# Shaping a minibinder for a universal stress protein

The target is a universal stress protein from the bacterial family Streptomycetaceae, or possibly one domain of it. The site centers on a valine-rich β-strand, flanked by a largely hydrophobic helical patch and a helix rich in charged residues.

Target sequence: MIVLGSRRLSRTSEFFSAGSLVVPFTAQAECPVVVVGDAEHITQQPTYLVVGIDGSEPSKAAVALAFEEADLRGAGLRAISVWQQPPIFTLRGQEDALQAQRRMLSEMTAGFSQQYPDVALKHEVPTGHPVEELAGAAEHALAVVVGRRGRGGYTGMRLGSVVHGLLHRAHCPVITVPLG

Starting binder, 65 residues: SLLKKFLKIAREFIDEEKKNNPSIELKKLIPIEDKEFYSAVKLERYNPKTKKSRRFIFILRKPRR

Computed backbone of the complex, before any changes:
Amino acid sequence: MIVLGSRRLSRTSEFFSAGSLVVPFTAQAECPVVVVGDAEHITQQPTYLVVGIDGSEPSKAAVALAFEEADLRGAGLRAISVWQQPPIFTLRGQEDALQAQRRMLSEMTAGFSQQYPDVALKHEVPTGHPVEELAGAAEHALAVVVGRRGRGGYTGMRLGSVVHGLLHRAHCPVITVPLG
Amino acid sequence: SLLKKFLKIAREFIDEEKKNNPSIELKKLIPIEDKEFYSAVKLERYNPKTKKSRRFIFILRKPRR
């Protein structure tokens, strides 16, 4: 069955006249939205996906999708939580914070790793700006997967700053996942 | 055309592993109609392993000129 496309994209059509249509359409969709560019995208072998993780509920939904996609494709999965160094820090406090972030990353993926044992999983906690680190890691990925919002955002009305940045900077498809 | 290229990219994303994983089935294709500033298509993929369908919306990010 072929389903006919329509200009009547219900609530999302309300945003087309306000400027960038991708941002408001993505924020309102009730399912994962995949944003692709028209430029040729070169993926590496062996193939992989990147998932960005910050421990929030939208991140959990993103991790679940990323594992399913990696399993279906026979691809590896790079689970990345970017550490942003605070403006004020101590060396001891920084080490404890990094270890906590590594533990969060492991806890967020452990159940899915058991459910999808054939997915080659790699945990990474780079230091830097989240958009730059994720876009860089995903340069030759099949896609980068992120929750539609991070910590402190609200559901369904706005994109998180990471999603917004990736929509402008990533060279691969960007998959945004609504709260599950 | 750009629309044809977009639909190819979207379908390949859904079907990319079908040759290597025959359990993936495409259940529904929603073509797009593009007149103004966006191109979007809704695709549905059935995963026989999980017995669940997952719906995706694909959007072409058009470069500004």

The binder's third strand pairs with the target's backbone at P32, V34 and V36, while its helix reaches target L72 and R73. All structures and outcomes here are model predictions, untested by experiment.

Each trial makes a few swaps in the parent, the best design so far. Swapped residues always belong to the binder.

## 1. F37→D + R61→P

Loop residue F37 rests against target L21. R61, in the third strand, touches target V35 and hydrogen-bonds to the backbone of V36, L167 and A170.

With these swaps, the predicted hold tightens greatly, and the variant becomes the parent. The binder shifts, bringing its N20 against target R73. D37 only grazes target L21, and P61 keeps just the V35 contact. Proline may help by stiffening the strand's end, but the contacts do not explain so large a gain, and neither swap can be credited alone.

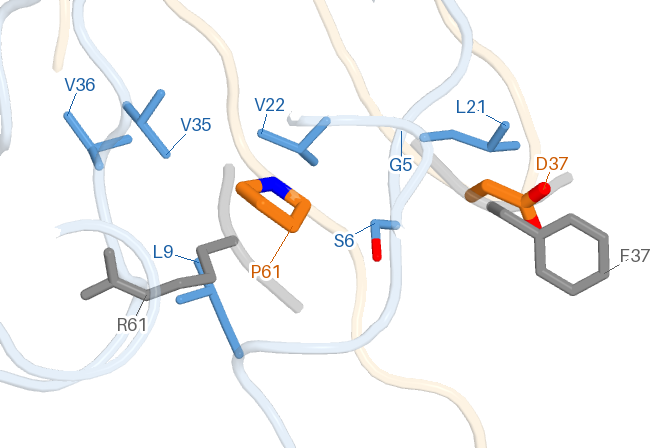
R61→P and F37→D with target L21, V35 and V36; old side chains are gray, new ones orange and target residues blue. The close-ups each come from a single predicted structure, whose polar contacts are dashed; only those that persist from model to model count as bonds in the text.

## 2. E33→M + F58→I

E33, in the first strand, has no lasting contact with the target. F58, in the third, lies against target V34.

For this variant, the computed strength of binding shrinks. M33 reaches target F25 and I58 still meets V34, but the binder moves, losing some packing on target L72 and R73. The smaller isoleucine may seat the strand differently.

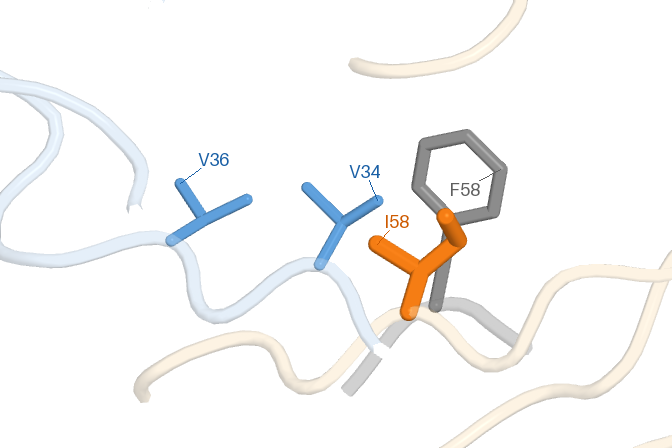
F58→I with target V34 and V36.

## 3. F13→E + N47→K + K62→D

Helix residue F13 leans on target R73 and forms a backbone hydrogen bond to it. Second-strand N47 hydrogen-bonds to target E68, and loop residue K62 brushes target S6.

Once these swaps are made, the binder is expected to grip far more loosely than the parent. It cannot be placed reliably on the target. Plausible causes include trading an aromatic ring for a negative charge near target E69.

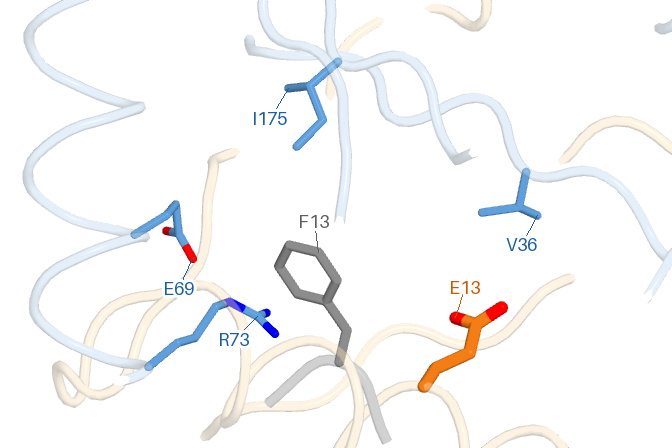
F13→E, laid onto the parent's pose, with target V36, E69, R73 and I175.

## 4. F58→I + I59→L

F58 covers target V34. Its neighbor I59 touches target F25 and V33 and pairs with the backbone of V34 and V36.

With both swaps, the modelled hold loosens. Backbone pairing survives, I58 adds target V36, and L59 trades target F25 for V22 and V35. Both this trial and trial 2 remove the ring at 58, suggesting that its broad surface matters.

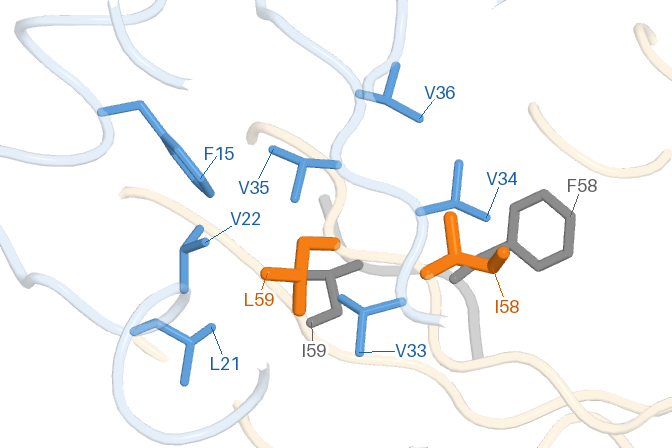
I59→L and F58→I with target V22 and V33 through V36.

## 5. E17→L + R54→P

Helix residue E17 touches target L72 and forms a salt bridge with R73, but sits near the like-charged E69. Third-strand R54 contacts target L65 and bridges to E68.

For this pair, predicted binding strength drops sharply. L17 still touches target L72 and R73, while P54 has no stable contact, and binder R45 also loses its bridge to target E68. Proline lacks a backbone NH and may distort this part of the strand.

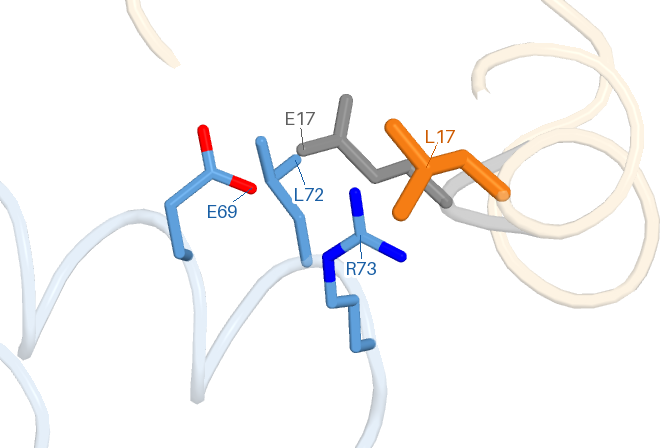
E17→L with target E69, L72 and R73.

## 6. E17→L + P61→R

E17 pairs its charge with target R73, and P61 sits against target V35.

Once both are replaced, the binder is predicted to grip more loosely than the parent. R61 regains hydrogen bonds to the target backbone at V36 and L167, while L17 keeps its packing but cannot form a salt bridge. The cost could come from that missing bridge, a more flexible strand end, or both.

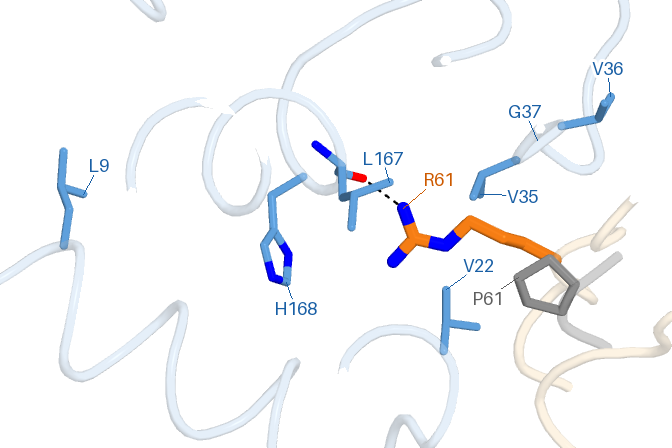
P61→R with target V35, V36 and L167.

## 7. N21→R + E33→Q + R54→P

Loop residue N21 touches target L72 and hydrogen-bonds to its backbone. E33 has no regular partner, and R54 engages target L65 and E68.

With all three swaps, the computed hold loosens greatly. R21 loses the hydrogen bond, Q33 meets target F25, and P54 again disengages. A second large loss with proline at 54 strengthens the suspicion that it disturbs the strand.

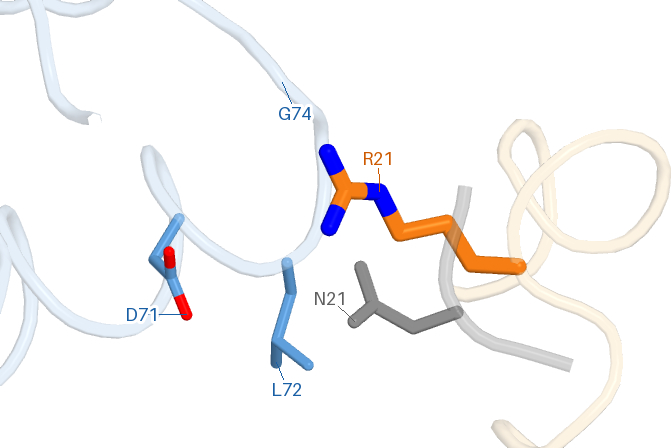
N21→R with target D71, L72 and G74.

## 8. R45→K + K49→R + I59→N

Second-strand R45 forms salt bridges with target E68 and E69, and loop residue K49 forms one with target D71. I59 nestles against target F25 and V33.

For this variant, expected binding strength falls steeply, and no dependable binding pose emerges. Two swaps preserve charge, so polar asparagine in a hydrophobic patch is the natural suspect, although lysine may also span two glutamates less well than arginine.

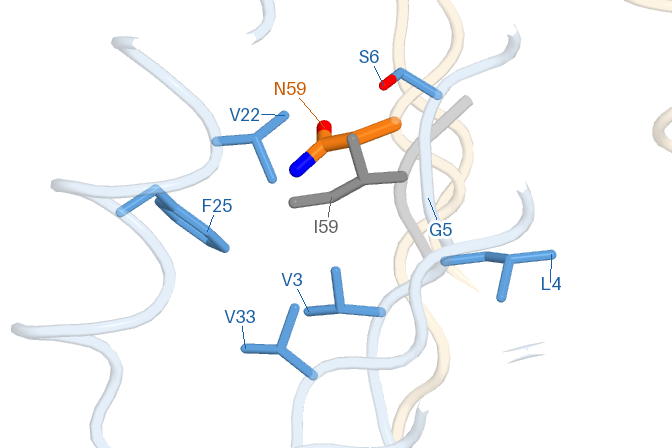
I59→N with target V22, F25 and V33.

## 9. I57→T + I59→R

Both third-strand isoleucines touch target F25, with I57 also meeting target C31 and I59 target V33.

Once they are swapped, the modelled grip is far looser than the parent's. The pose shifts, and both new residues touch target V33 but leave F25. Their backbone hydrogen bonds remain, suggesting that strand pairing needs hydrophobic packing to support it.

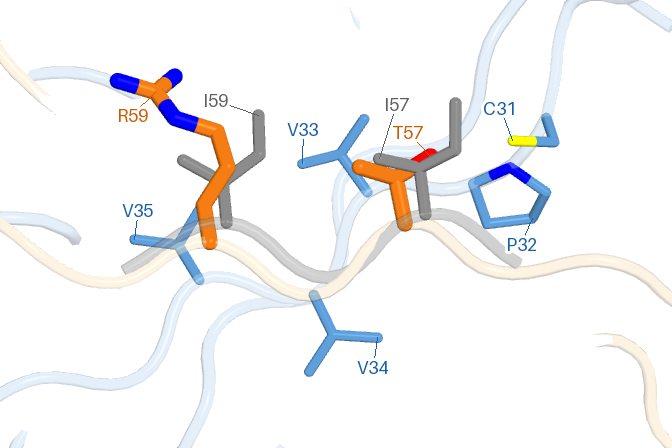
I59→R and I57→T with target C31 through V35, the old binder laid onto the new pose.

## 10. F6→L + F13→Y + K42→L

In the helix, F6 skims target V36 and F13 leans on target R73. Second-strand K42 makes no consistent contact.

With these swaps, the predicted hold tightens, and this variant becomes the parent. Y13 keeps the contacts with target R73 and adds a hydrogen bond to E69, while L6 and L42 gain no partners. Binder F56 also picks up target V34, and L60 target G37. Tyrosine's hydroxyl is an appealing explanation, though it is not tested alone.

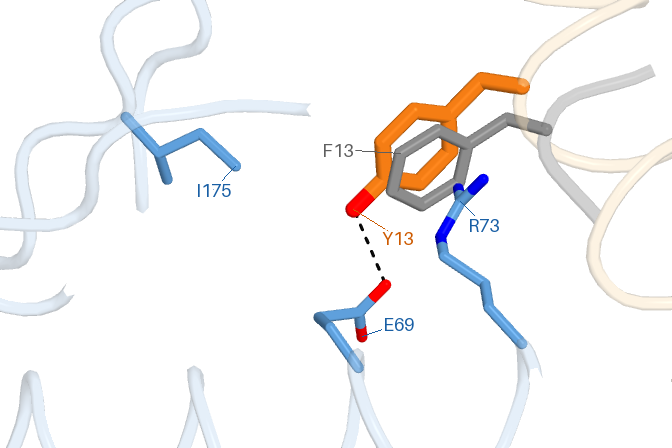
F13→Y with target E69, R73 and I175.

## 11. R45→Y + F58→L

R45 bridges target E68 and E69 and touches L72. F58 lies on target V34.

For this variant, computed binding strength shrinks. Y45 keeps target L72 and hydrogen-bonds to E69, but both salt bridges go, and L58 scarcely reaches target V34. Poorer charge pairing and thinner packing could each contribute.

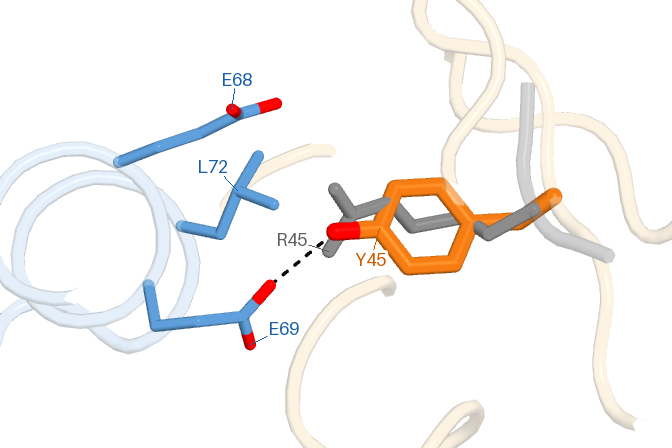
R45→Y with target E68, E69 and L72.

## 12. E17→W + P61→I

E17 contacts target L72 and R73, and P61 contacts target V35.

Once these swaps are made, the binder is expected to grip about as tightly as the parent, which is retained. Both positions keep their packing partners. W17 gains a hydrogen bond to target E69 as binder Y13 loses its own, so gains and losses may cancel.

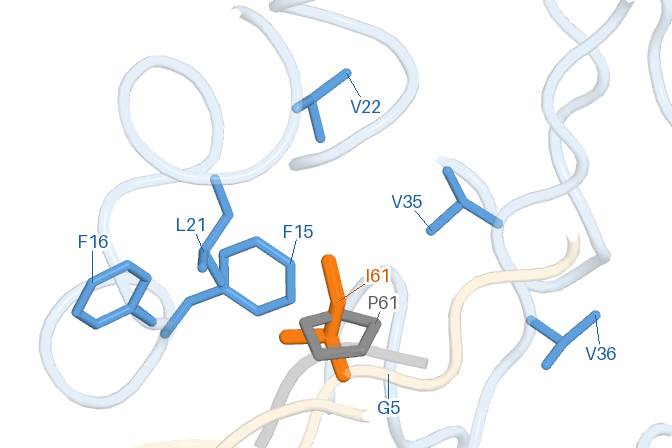
P61→I with target F15, V22, V35 and V36.

## 13. R45→F + F58→I

R45 offers a positive charge to target E68 and E69, while F58 presents its ring to target V34.

With this pair, the modelled hold loosens greatly. F45 finds no stable partner, I58 moves to target V36, and binder Y13 loses both hydrogen bonds to the target. Unlike tyrosine, phenylalanine has no polar group for the glutamates, which may explain the larger loss than in trial 11.

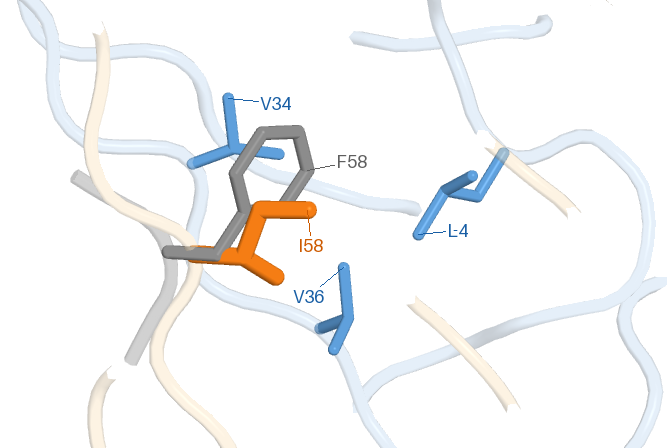
F58→I with target L4, V34 and V36.

## 14. E17→K + D37→I + F56→D

E17 bridges to target R73, and D37 grazes target L21. Third-strand F56 sits among target P32, V34 and L65.

For this variant, predicted binding strength plunges, and the binder's placement becomes uncertain. Aspartate would put a charge in a hydrophobic patch, and lysine could repel target R73. Their effects cannot be separated from each other or from I37.

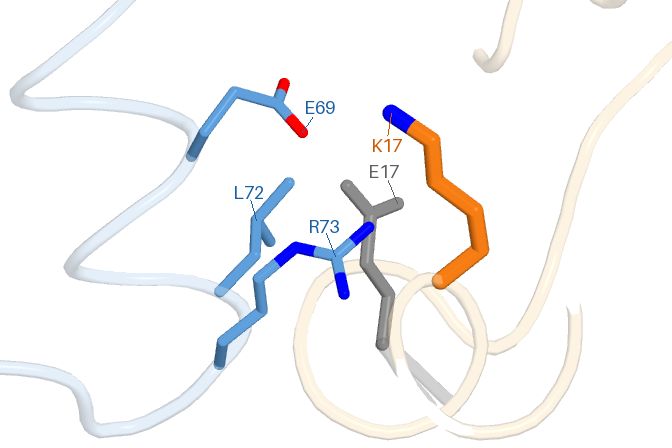
E17→K, laid onto the parent's pose, with target E69, L72 and R73.

## 15. R45→F + L60→I

R45 pairs with target E68 and E69. L60, in the third strand, spans target V36, G37 and D38.

Once both change, the computed grip is far looser than the parent's. The binder shifts, F45 disengages, I60 keeps only target V36, and binder Y13 again loses its hydrogen bonds. The resemblance to trial 13 points toward the shared swap at 45.

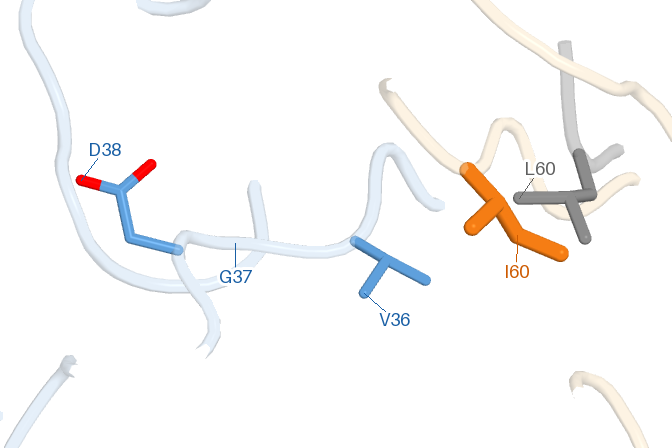
L60→I with target V36, G37 and D38.

## 16. N21→D + R54→S + I59→L

N21 hydrogen-bonds to the backbone of target L72, R54 engages target L65 and E68, and I59 touches target V22, F25 and V33.

With these swaps, the predicted hold is essentially unchanged, and the parent stays. D21 still touches target L72, S54 loses the salt bridge, and L59 meets target V33 and V35. Binder N47 gains a hydrogen bond to target E68, perhaps compensating. The tolerance of serine suggests that the earlier proline variants suffer from more than a missing arginine.

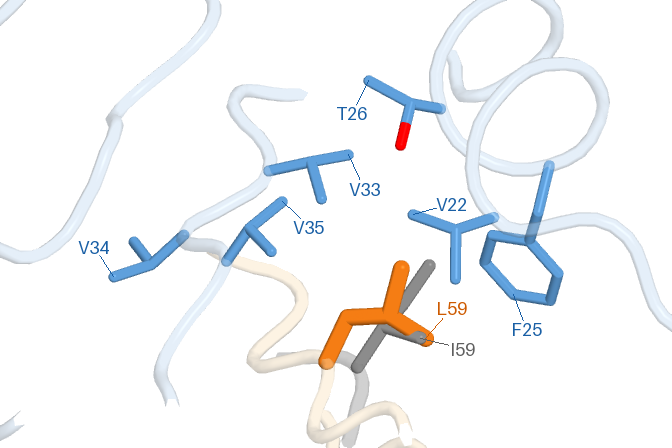
I59→L with target V22, F25, V33 and V35.

## 17. E16→L + E17→Y

In the helix, E16 only brushes target R73, while E17 forms a salt bridge with it.

For this variant, modelled binding strength persists at about the same level, so the parent is kept. In a shifted pose, L16 stays marginal, while Y17 touches target E69, L72 and R73 and hydrogen-bonds to E69. That may offset the lost salt bridge and the hydrogen bond that binder Y13 and N20 each give up.

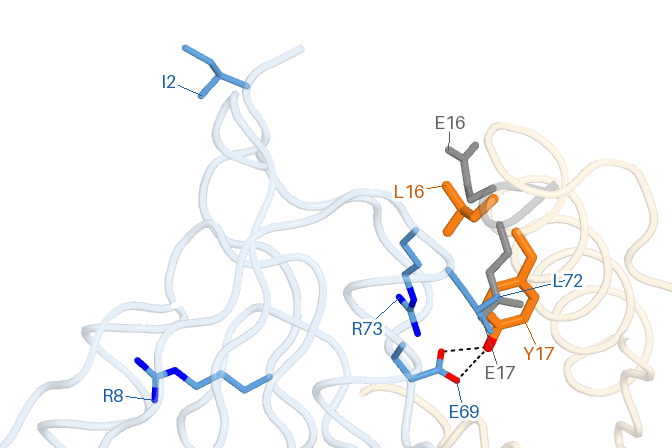
E17→Y and E16→L with target E69, L72 and R73.

## 18. E16→K + A40→V

E16 lies at the fringe of target R73, and second-strand A40 touches target F25.

Once these swaps are made, the binder is predicted to grip far more loosely than the parent. K16 grazes target L72 and V40 still meets F25, but binder Y13, N20 and N21 each lose a hydrogen bond. Lysine may repel target R73, or valine may crowd F25; the contacts do not settle which.

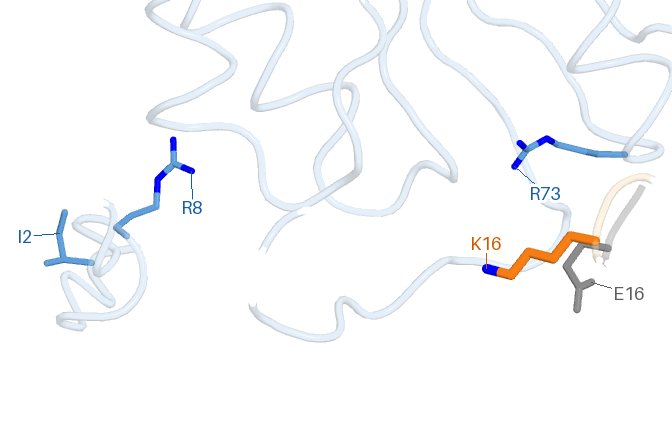
E16→K with target I2, R8 and R73.

## What this target wants from a binder

The best design comes from trial 10 and carries F6→L + F13→Y + F37→D + K42→L + R61→P. Its predicted binding is far stronger than the starting design's, and its interface is modelled with confidence.

Final sequence: SLLKKLLKIAREYIDEEKKNNPSIELKKLIPIEDKEDYSAVLLERYNPKTKKSRRFIFILPKPRR

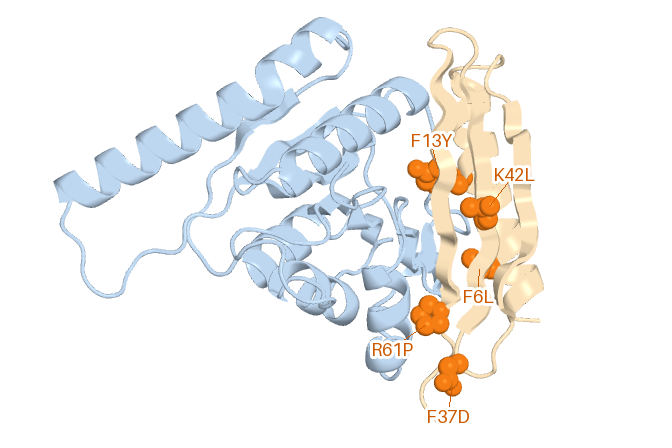
The final complex, with the target pale blue, the binder pale orange and side chains that differ from the start as orange spheres.

The predictions favor a binder strand that pairs with the target's backbone and covers the surrounding surface with hydrophobic side chains: F56, I57, F58, I59 and L60. Leucine can be tolerated at 59, but every variant with a smaller side chain at 58 fares worse. The combination of D37 and P61 is preferred over the starting pair.

At the target's charged helix, the predictions favor binder R45 facing target E68 and E69, and binder Y13 reaching target E69 and R73. Position 17 accepts glutamate or an aromatic residue that can donate a hydrogen bond, and 54 accepts arginine or serine.

Because the swaps come in groups, these individual preferences remain inferences. On that basis, the predictions argue against polar or charged residues at 56, 57 and 59, proline at 54, aromatic residues at 45, and lysine at 16 combined with valine at 40.